# Designing a minibinder for UPF0201 protein BRM9_1385

This site on UPF0201 protein BRM9_1385, from Methanobacteriaceae, mixes oily side chains with acidic ones along a strand edge and a neighboring helix. The chemical problem is to cover a surface where some groups readily shed water and others resist losing it.

Target sequence: MNCKVVARATVNPTEDLDKIIETLSNVFNYADIVIGENSVTVTGDTSCLVPFKEFLEKRKIRETARKMIIKGWSEESKVITLKLSKQAAFAGMVNLVEDDLSPLGEIEVQISTENVEKFASWLCGQDKK

Starting 64-residue binder: GPRVYYLYVRDKKGNVYTAEIIEEEDPAVAFLYDEEGRRRPPYYRGEPALLRRTMRKKFEELPQ

Folding the sequences together gives this model.
Amino acid sequence: MNCKVVARATVNPTEDLDKIIETLSNVFNYADIVIGENSVTVTGDTSCLVPFKEFLEKRKIRETARKMIIKGWSEESKVITLKLSKQAAFAGMVNLVEDDLSPLGEIEVQISTENVEKFASWLCGQDKK
Amino acid sequence: GPRVYYLYVRDKKGNVYTAEIIEEEDPAVAFLYDEEGRRRPPYYRGEPALLRRTMRKKFEELPQ
Repeated sequence: MNCKVVARATVNPTEDLDKIIETLSNVFNYADIVIGENSVTVTGDTSCLVPFKEFLEKRKIRETARKMIIKGWSEESKVITLKLSKQAAFAGMVNLVEDDLSPLGEIEVQISTENVEKFASWLCGQDKK
Repeated sequence: GPRVYYLYVRDKKGNVYTAEIIEEEDPAVAFLYDEEGRRRPPYYRGEPALLRRTMRKKFEELPQ
């Protein structure tokens, strides 16, 4: 299973940059981090998602995550777009959200993959037969 | 001061690294090398001041 992961969190004037970096580190095992004036972007491959995958298994939210992945899939771009709560991620929790509910924004995750069904099965477990 | 410099640092888990900080790059970069000399992820990029602040928050600087 091969994929490319890019996750971006905004850094607002009232937010602590170090806490935003910690937030991303709780959820993603990234290889690269770019620290910008107004955002932090992390990138990685399949291993970047290991903490995320483990959370889905432990909390038994794999079916919900599968639905959100399929909903966020763009066949045209071959990219899955997901959003995660910044606040939940800071606590080491994965909380998939449909819209930006926080006035401070959320974490936008883009996952490039050749096969969304294979990716969803790897991340969320096998589909029920 | 120098545009490339090295620090000994310790992370929160107690691991020791040599940090190579290259401020002459655009954006600046920081690499961590373990005790065996291997370059370890993550690789940090950013404006020099932000990068230095981040390194100071994530690591304890050790005496050389």

At the start, the binder's fourth strand pairs with the target's edge through backbone hydrogen bonds, from Y43 to target A31 and I33 and from R45 to target I33 and I35. The binder's helix lies against target D18, I21 and I35.

Each candidate is made from and compared with the template, the best design so far. All structures and outcomes here reflect a computational model's view of the interface, not laboratory measurements.

## P42L/Y43V/R53P

Is P42L/Y43V/R53P an improvement over the template?

Prediction: No, it is a large step backward. In the template, P42 rests on target Y30, Y43 pairs with the target strand, and R53 forms a salt bridge with target D18. The candidate cannot be placed reliably. Proline may disrupt the binder's helix, but the three effects are inseparable.

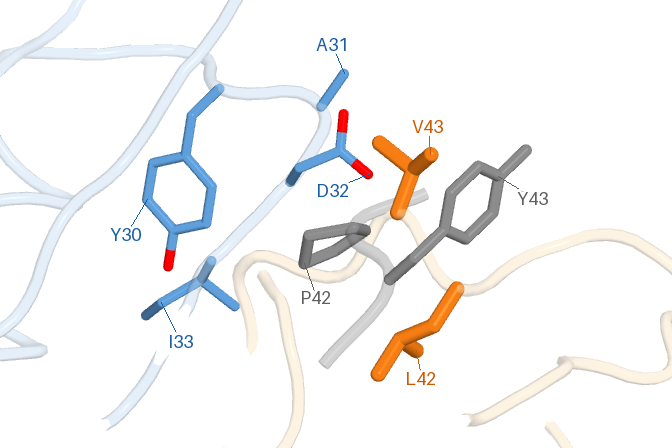
Y43V and P42L overlaid on the template's pose near target Y30 to I33, with old side chains gray, new ones orange and target residues blue. Dashes in these pictures mark polar contacts in a single prediction; the description keeps to bonds found in a majority of the models.

## Y44S/R45P/R53D

Would Y44S/R45P/R53D hurt binding?

Prediction: Yes, it is expected to hurt badly, and no convincing complex emerges. Serine removes the ring covering target I33, proline lacks the backbone NH used in strand pairing, and aspartate puts an acid where R53 meets target D18. Any of these could contribute.

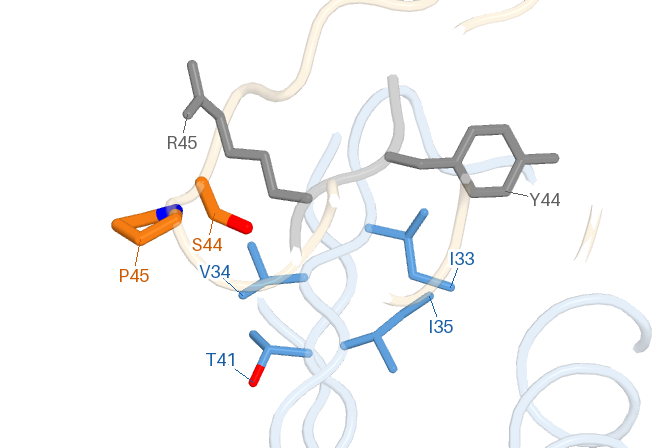
R45P and Y44S overlaid on the template's pose near target I33, V34 and I35.

## K58L

Could K58L give the binder a tighter hold?

Prediction: Yes, a much tighter modelled hold. This helix lysine has no lasting target contact, whereas leucine settles against target D18 and I21. Binder L50 and T54 also reach target L17, although R53 loses its bridge to target D18. A larger buried nonpolar patch probably outweighs that loss. K58L joins the template.

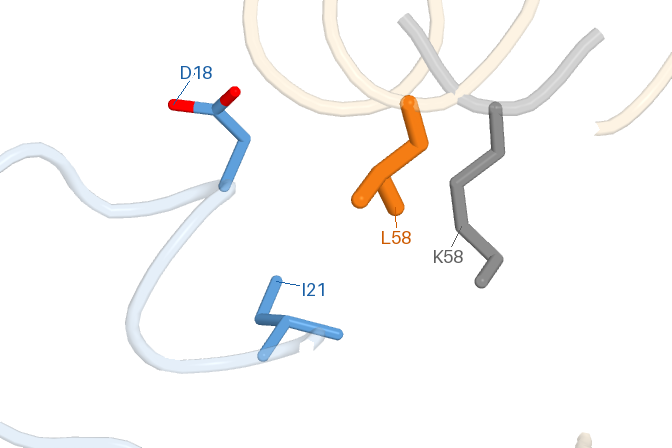
K58L beside target D18 and I21.

## P42Y/R45F/K57Y

What is the call on P42Y/R45F/K57Y: keep, cut or indifferent?

Prediction: Cut; computed binding worsens sharply. Aromatic rings replace P42 against target Y30 and I33, R45 against target V34, and K57 against target D18. Crowding is plausible, but without a dependable bound structure the cause stays open.

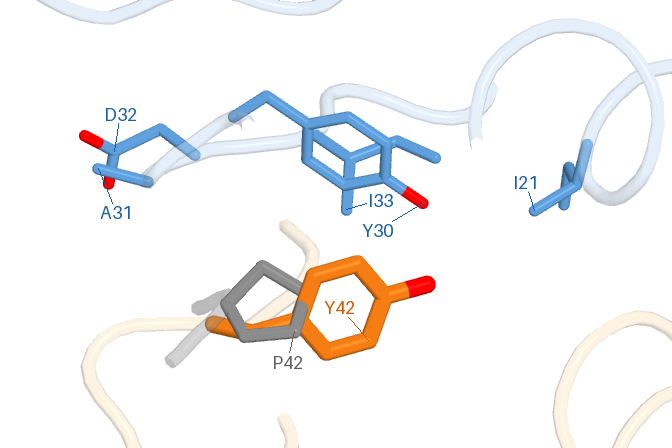
P42Y overlaid on the template's pose near target I21, Y30 and I33.

## L50Q

What does L50Q do to affinity?

Prediction: It greatly lowers the expected affinity. From the binder's helix, L50 spans target L17, I35, G36 and E37, while glutamine retains only I35. Its polar amide seems poorly suited to this partly oily niche.

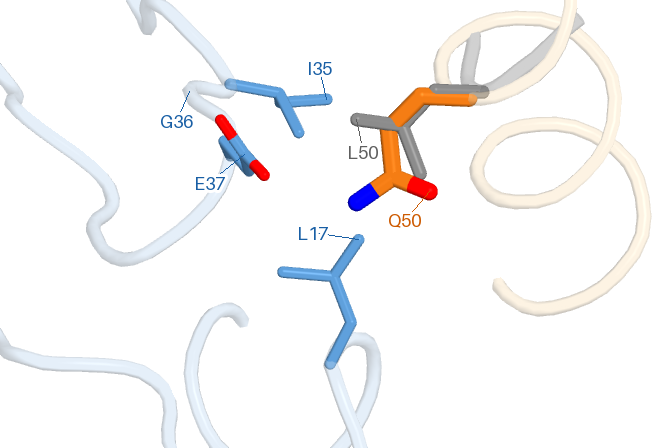
L50Q among target L17, I35, G36 and E37.

## K57Y

How would a binder differing from the template only by K57Y compare?

Prediction: Its modelled affinity is lower. Like lysine, tyrosine lies against target D18, and it adds a hydrogen bond to target E22. New salt bridges appear elsewhere, but binder L50 and T54 leave target L17, and L58 leaves target D18. The lost packing may matter more than the polar gains.

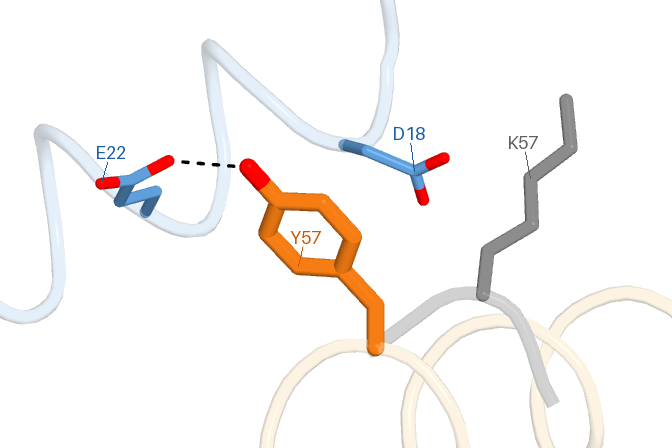
K57Y beside target D18 and E22.

## K57H

Does K57H improve on the template?

Prediction: No, it falls far behind. Lysine leans on target D18, which histidine only grazes. A shorter, mostly neutral ring is probably a poorer partner for that acid than a long, positive chain.

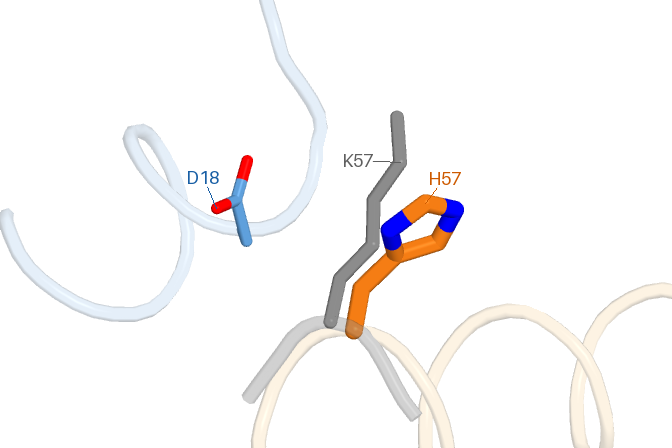
K57H beside target D18.

## Y44S/K57I/L58F

Would Y44S/K57I/L58F hurt how the binder sticks?

Prediction: Yes, the expected harm is severe, with no trustworthy placement on the target. The edits alter Y44 over target I33, K57 over target D18, and L58 over target D18 and I21. Lost surface, lost charge and added bulk are all possible causes.

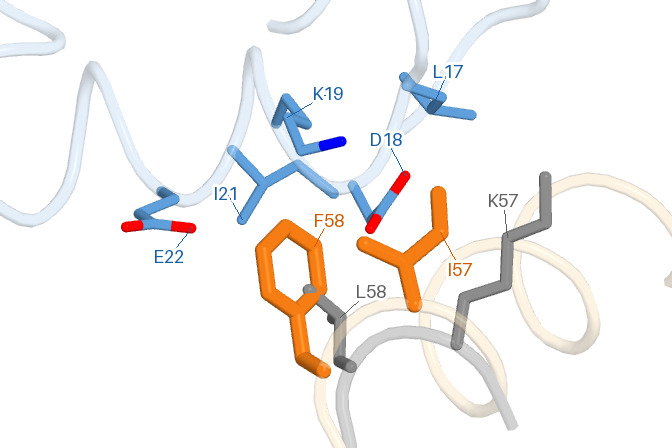
L58F and K57I overlaid on the template's pose near target L17, D18, I21 and E22.

## Y43R

Could Y43R tighten the hold?

Prediction: Yes, the computed hold is tighter. Arginine preserves tyrosine's backbone bonds to target A31 and I33, while its side chain lies along target D32 and forms a salt bridge. Binder R45 also bridges to that acid, so charge pairing likely explains the gain. Y43R is carried forward.

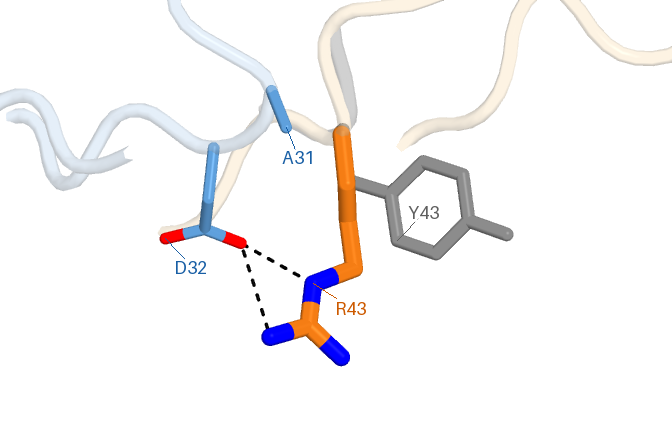
Y43R beside target A31 and D32.

## L58V

Keep, cut or indifferent on L58V?

Prediction: Cut; modelled binding worsens. Valine still meets target I21 but loses leucine's contact with target D18. It is shorter and less comfortable in a helix, suggesting that oiliness alone is insufficient here.

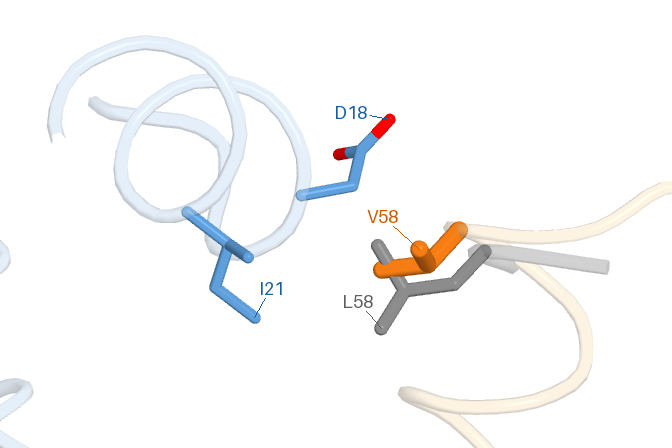
L58V beside target D18 and I21.

## P27E/E36Q/G46A

What does P27E/E36Q/G46A do to affinity?

Prediction: It raises the expected affinity. On the binder's strand, alanine adds a methyl group and rests on target I35, which glycine hardly reaches. Loop positions 27 and 36 make no steady contact before or after. Salt bridges also shift: binder K12 moves from target E22 to D18, R53 gains target E37, and R45 loses target D32. No single edit can be credited, and all three enter the template.

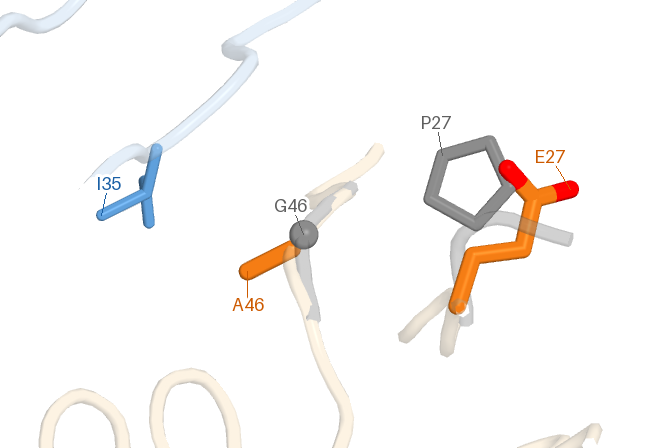
G46A and P27E, shown with target I35.

## P41D

How would the template compare with a version carrying P41D?

Prediction: Their computed affinities are comparable. The loop proline only brushes target Y30 and A31, and aspartate sits against the latter. Binder R45 regains its bridge to target D32 as R43 loses packing there, perhaps an even trade. The template keeps P41.

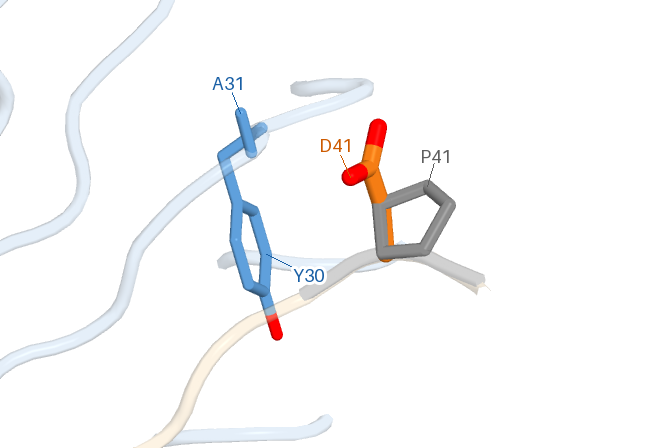
P41D beside target Y30 and A31.

## R43S/R45L/K57N

Is R43S/R45L/K57N an improvement?

Prediction: No, it is a step backward. Strand pairing survives, and L45 still covers target V34. However, S43 offers target D32 a hydrogen bond in place of a salt bridge. N57 hydrogen-bonds to target D18, while binder K12 and R53 lose their bridges. Removing three positive charges probably weakens attraction to this acidic site.

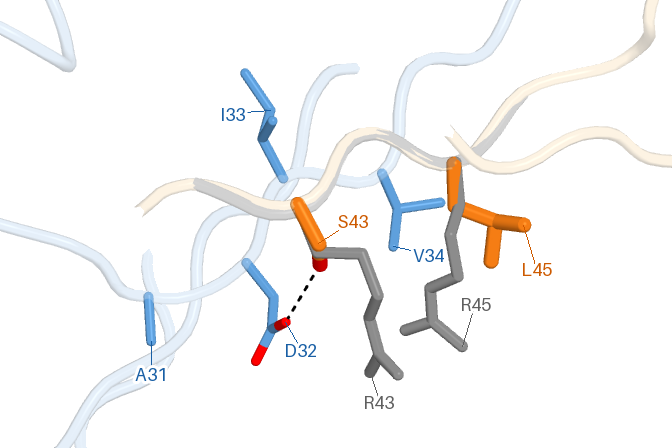
R43S and R45L along target A31 to V34.

## Y8R/Q36K/A46G

Would Y8R/Q36K/A46G hurt binding?

Prediction: No, little effect is expected, and the template stands. Glycine gives up most of alanine's contact with target I35, while positions 8 and 36 still have no steady partner. Either the methyl group matters little or other changes compensate, such as binder L50 regaining target L17.

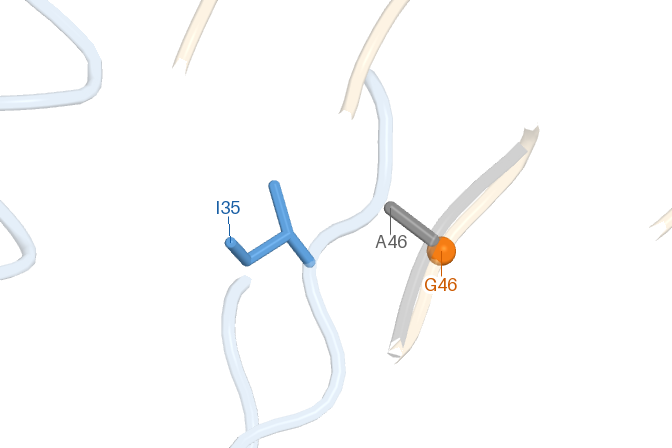
A46G beside target I35.

## R43K

Could R43K give a tighter hold?

Prediction: No, the modelled hold stays similar. Lysine reproduces arginine's backbone bonds, along with its packing and salt bridge at target D32. Either long, positive side chain appears to serve, and the template retains R43.

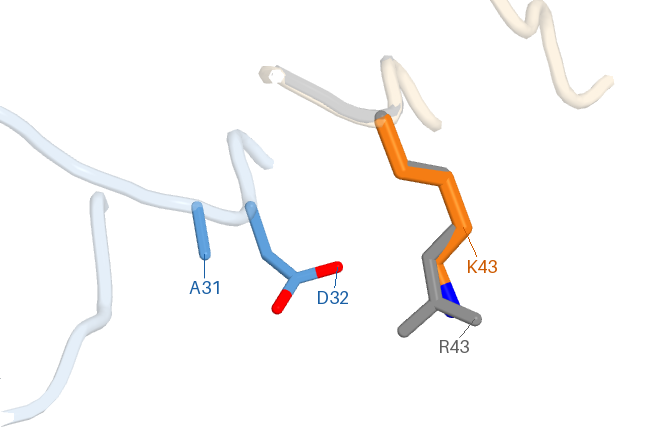
R43K beside target A31 and D32.

## R43Y

What is the call on R43Y: keep, cut or indifferent?

Prediction: Cut; computed binding worsens. Restoring tyrosine preserves the backbone bonds but removes the packing and salt bridge at target D32. This supports the inference that positive charge is useful at binder position 43.

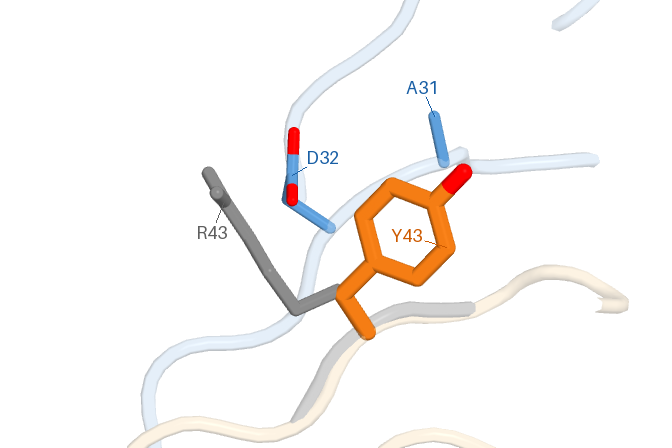
R43Y beside target A31 and D32.

## P42K

What does P42K do to affinity?

Prediction: It lowers the expected affinity. Proline touches target Y30 and I33, whereas lysine keeps only Y30, and neighboring binder R43 loses its packing against target D32. Proline's compact, rigid ring may help position the start of the binder's strand.

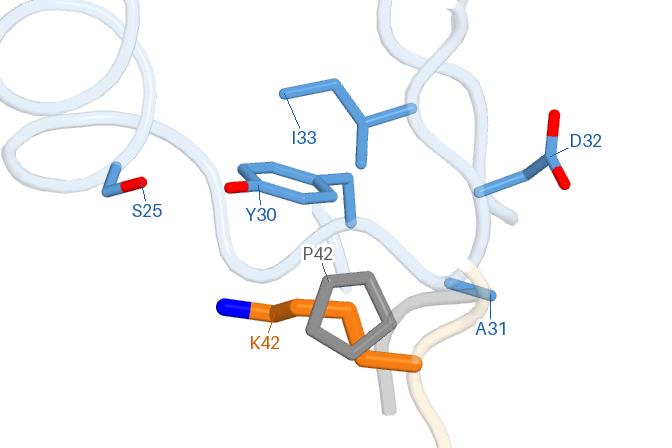
P42K near target S25, Y30, D32 and I33.

## E47D/R53A/L58E

How would a version with E47D/R53A/L58E compare?

Prediction: Its modelled affinity is far lower. Position 47 remains an acid near target E37, and A53 loses arginine's bridge to that residue. E58 still touches target I21 but brings negative charge close to target D18. Repulsion and lost attraction plausibly combine.

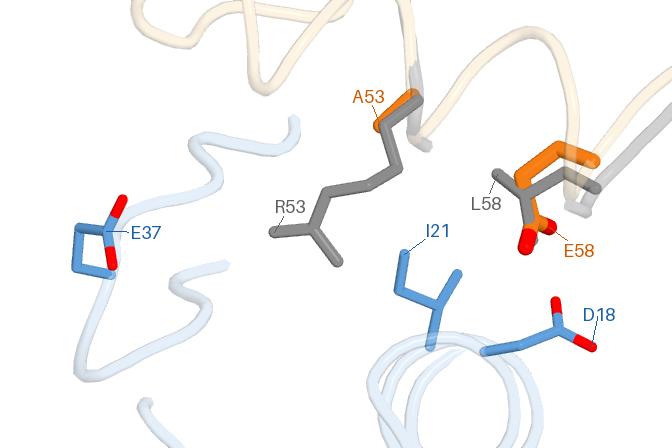
L58E and R53A with target D18, I21 and E37.

## The resulting design

The best design carries P27E/E36Q/Y43R/G46A/K58L and is predicted to bind far better than the start.

Final sequence: GPRVYYLYVRDKKGNVYTAEIIEEEDEAVAFLYDEQGRRRPPRYRAEPALLRRTMRKLFEELPQ

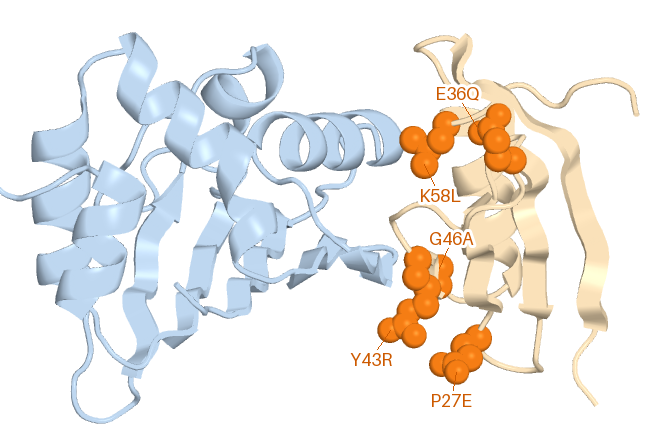
The whole final complex, with the target pale blue, the binder pale orange and side chains that differ from the start as orange spheres.

## What does this target want from a binder?

The predictions favor a strand whose positions 43 and 45 pair with the backbone of target A31, I33 and I35. Position 43 does best with arginine or lysine facing target D32, preceded by proline at 42. Y44 and A46 cover target I33 and I35, though their individual value is unresolved.

On the binder's helix, the predictions favor leucine at 50 against target I35, leucine at 58 against target I21, and lysine at 57 beside target D18. They disfavor glutamine at 50, rings at 57, and a shorter or charged residue at 58. With less certainty, because those edits come in groups, they also argue against proline within the pairing strand or helix and against new acids facing target D18.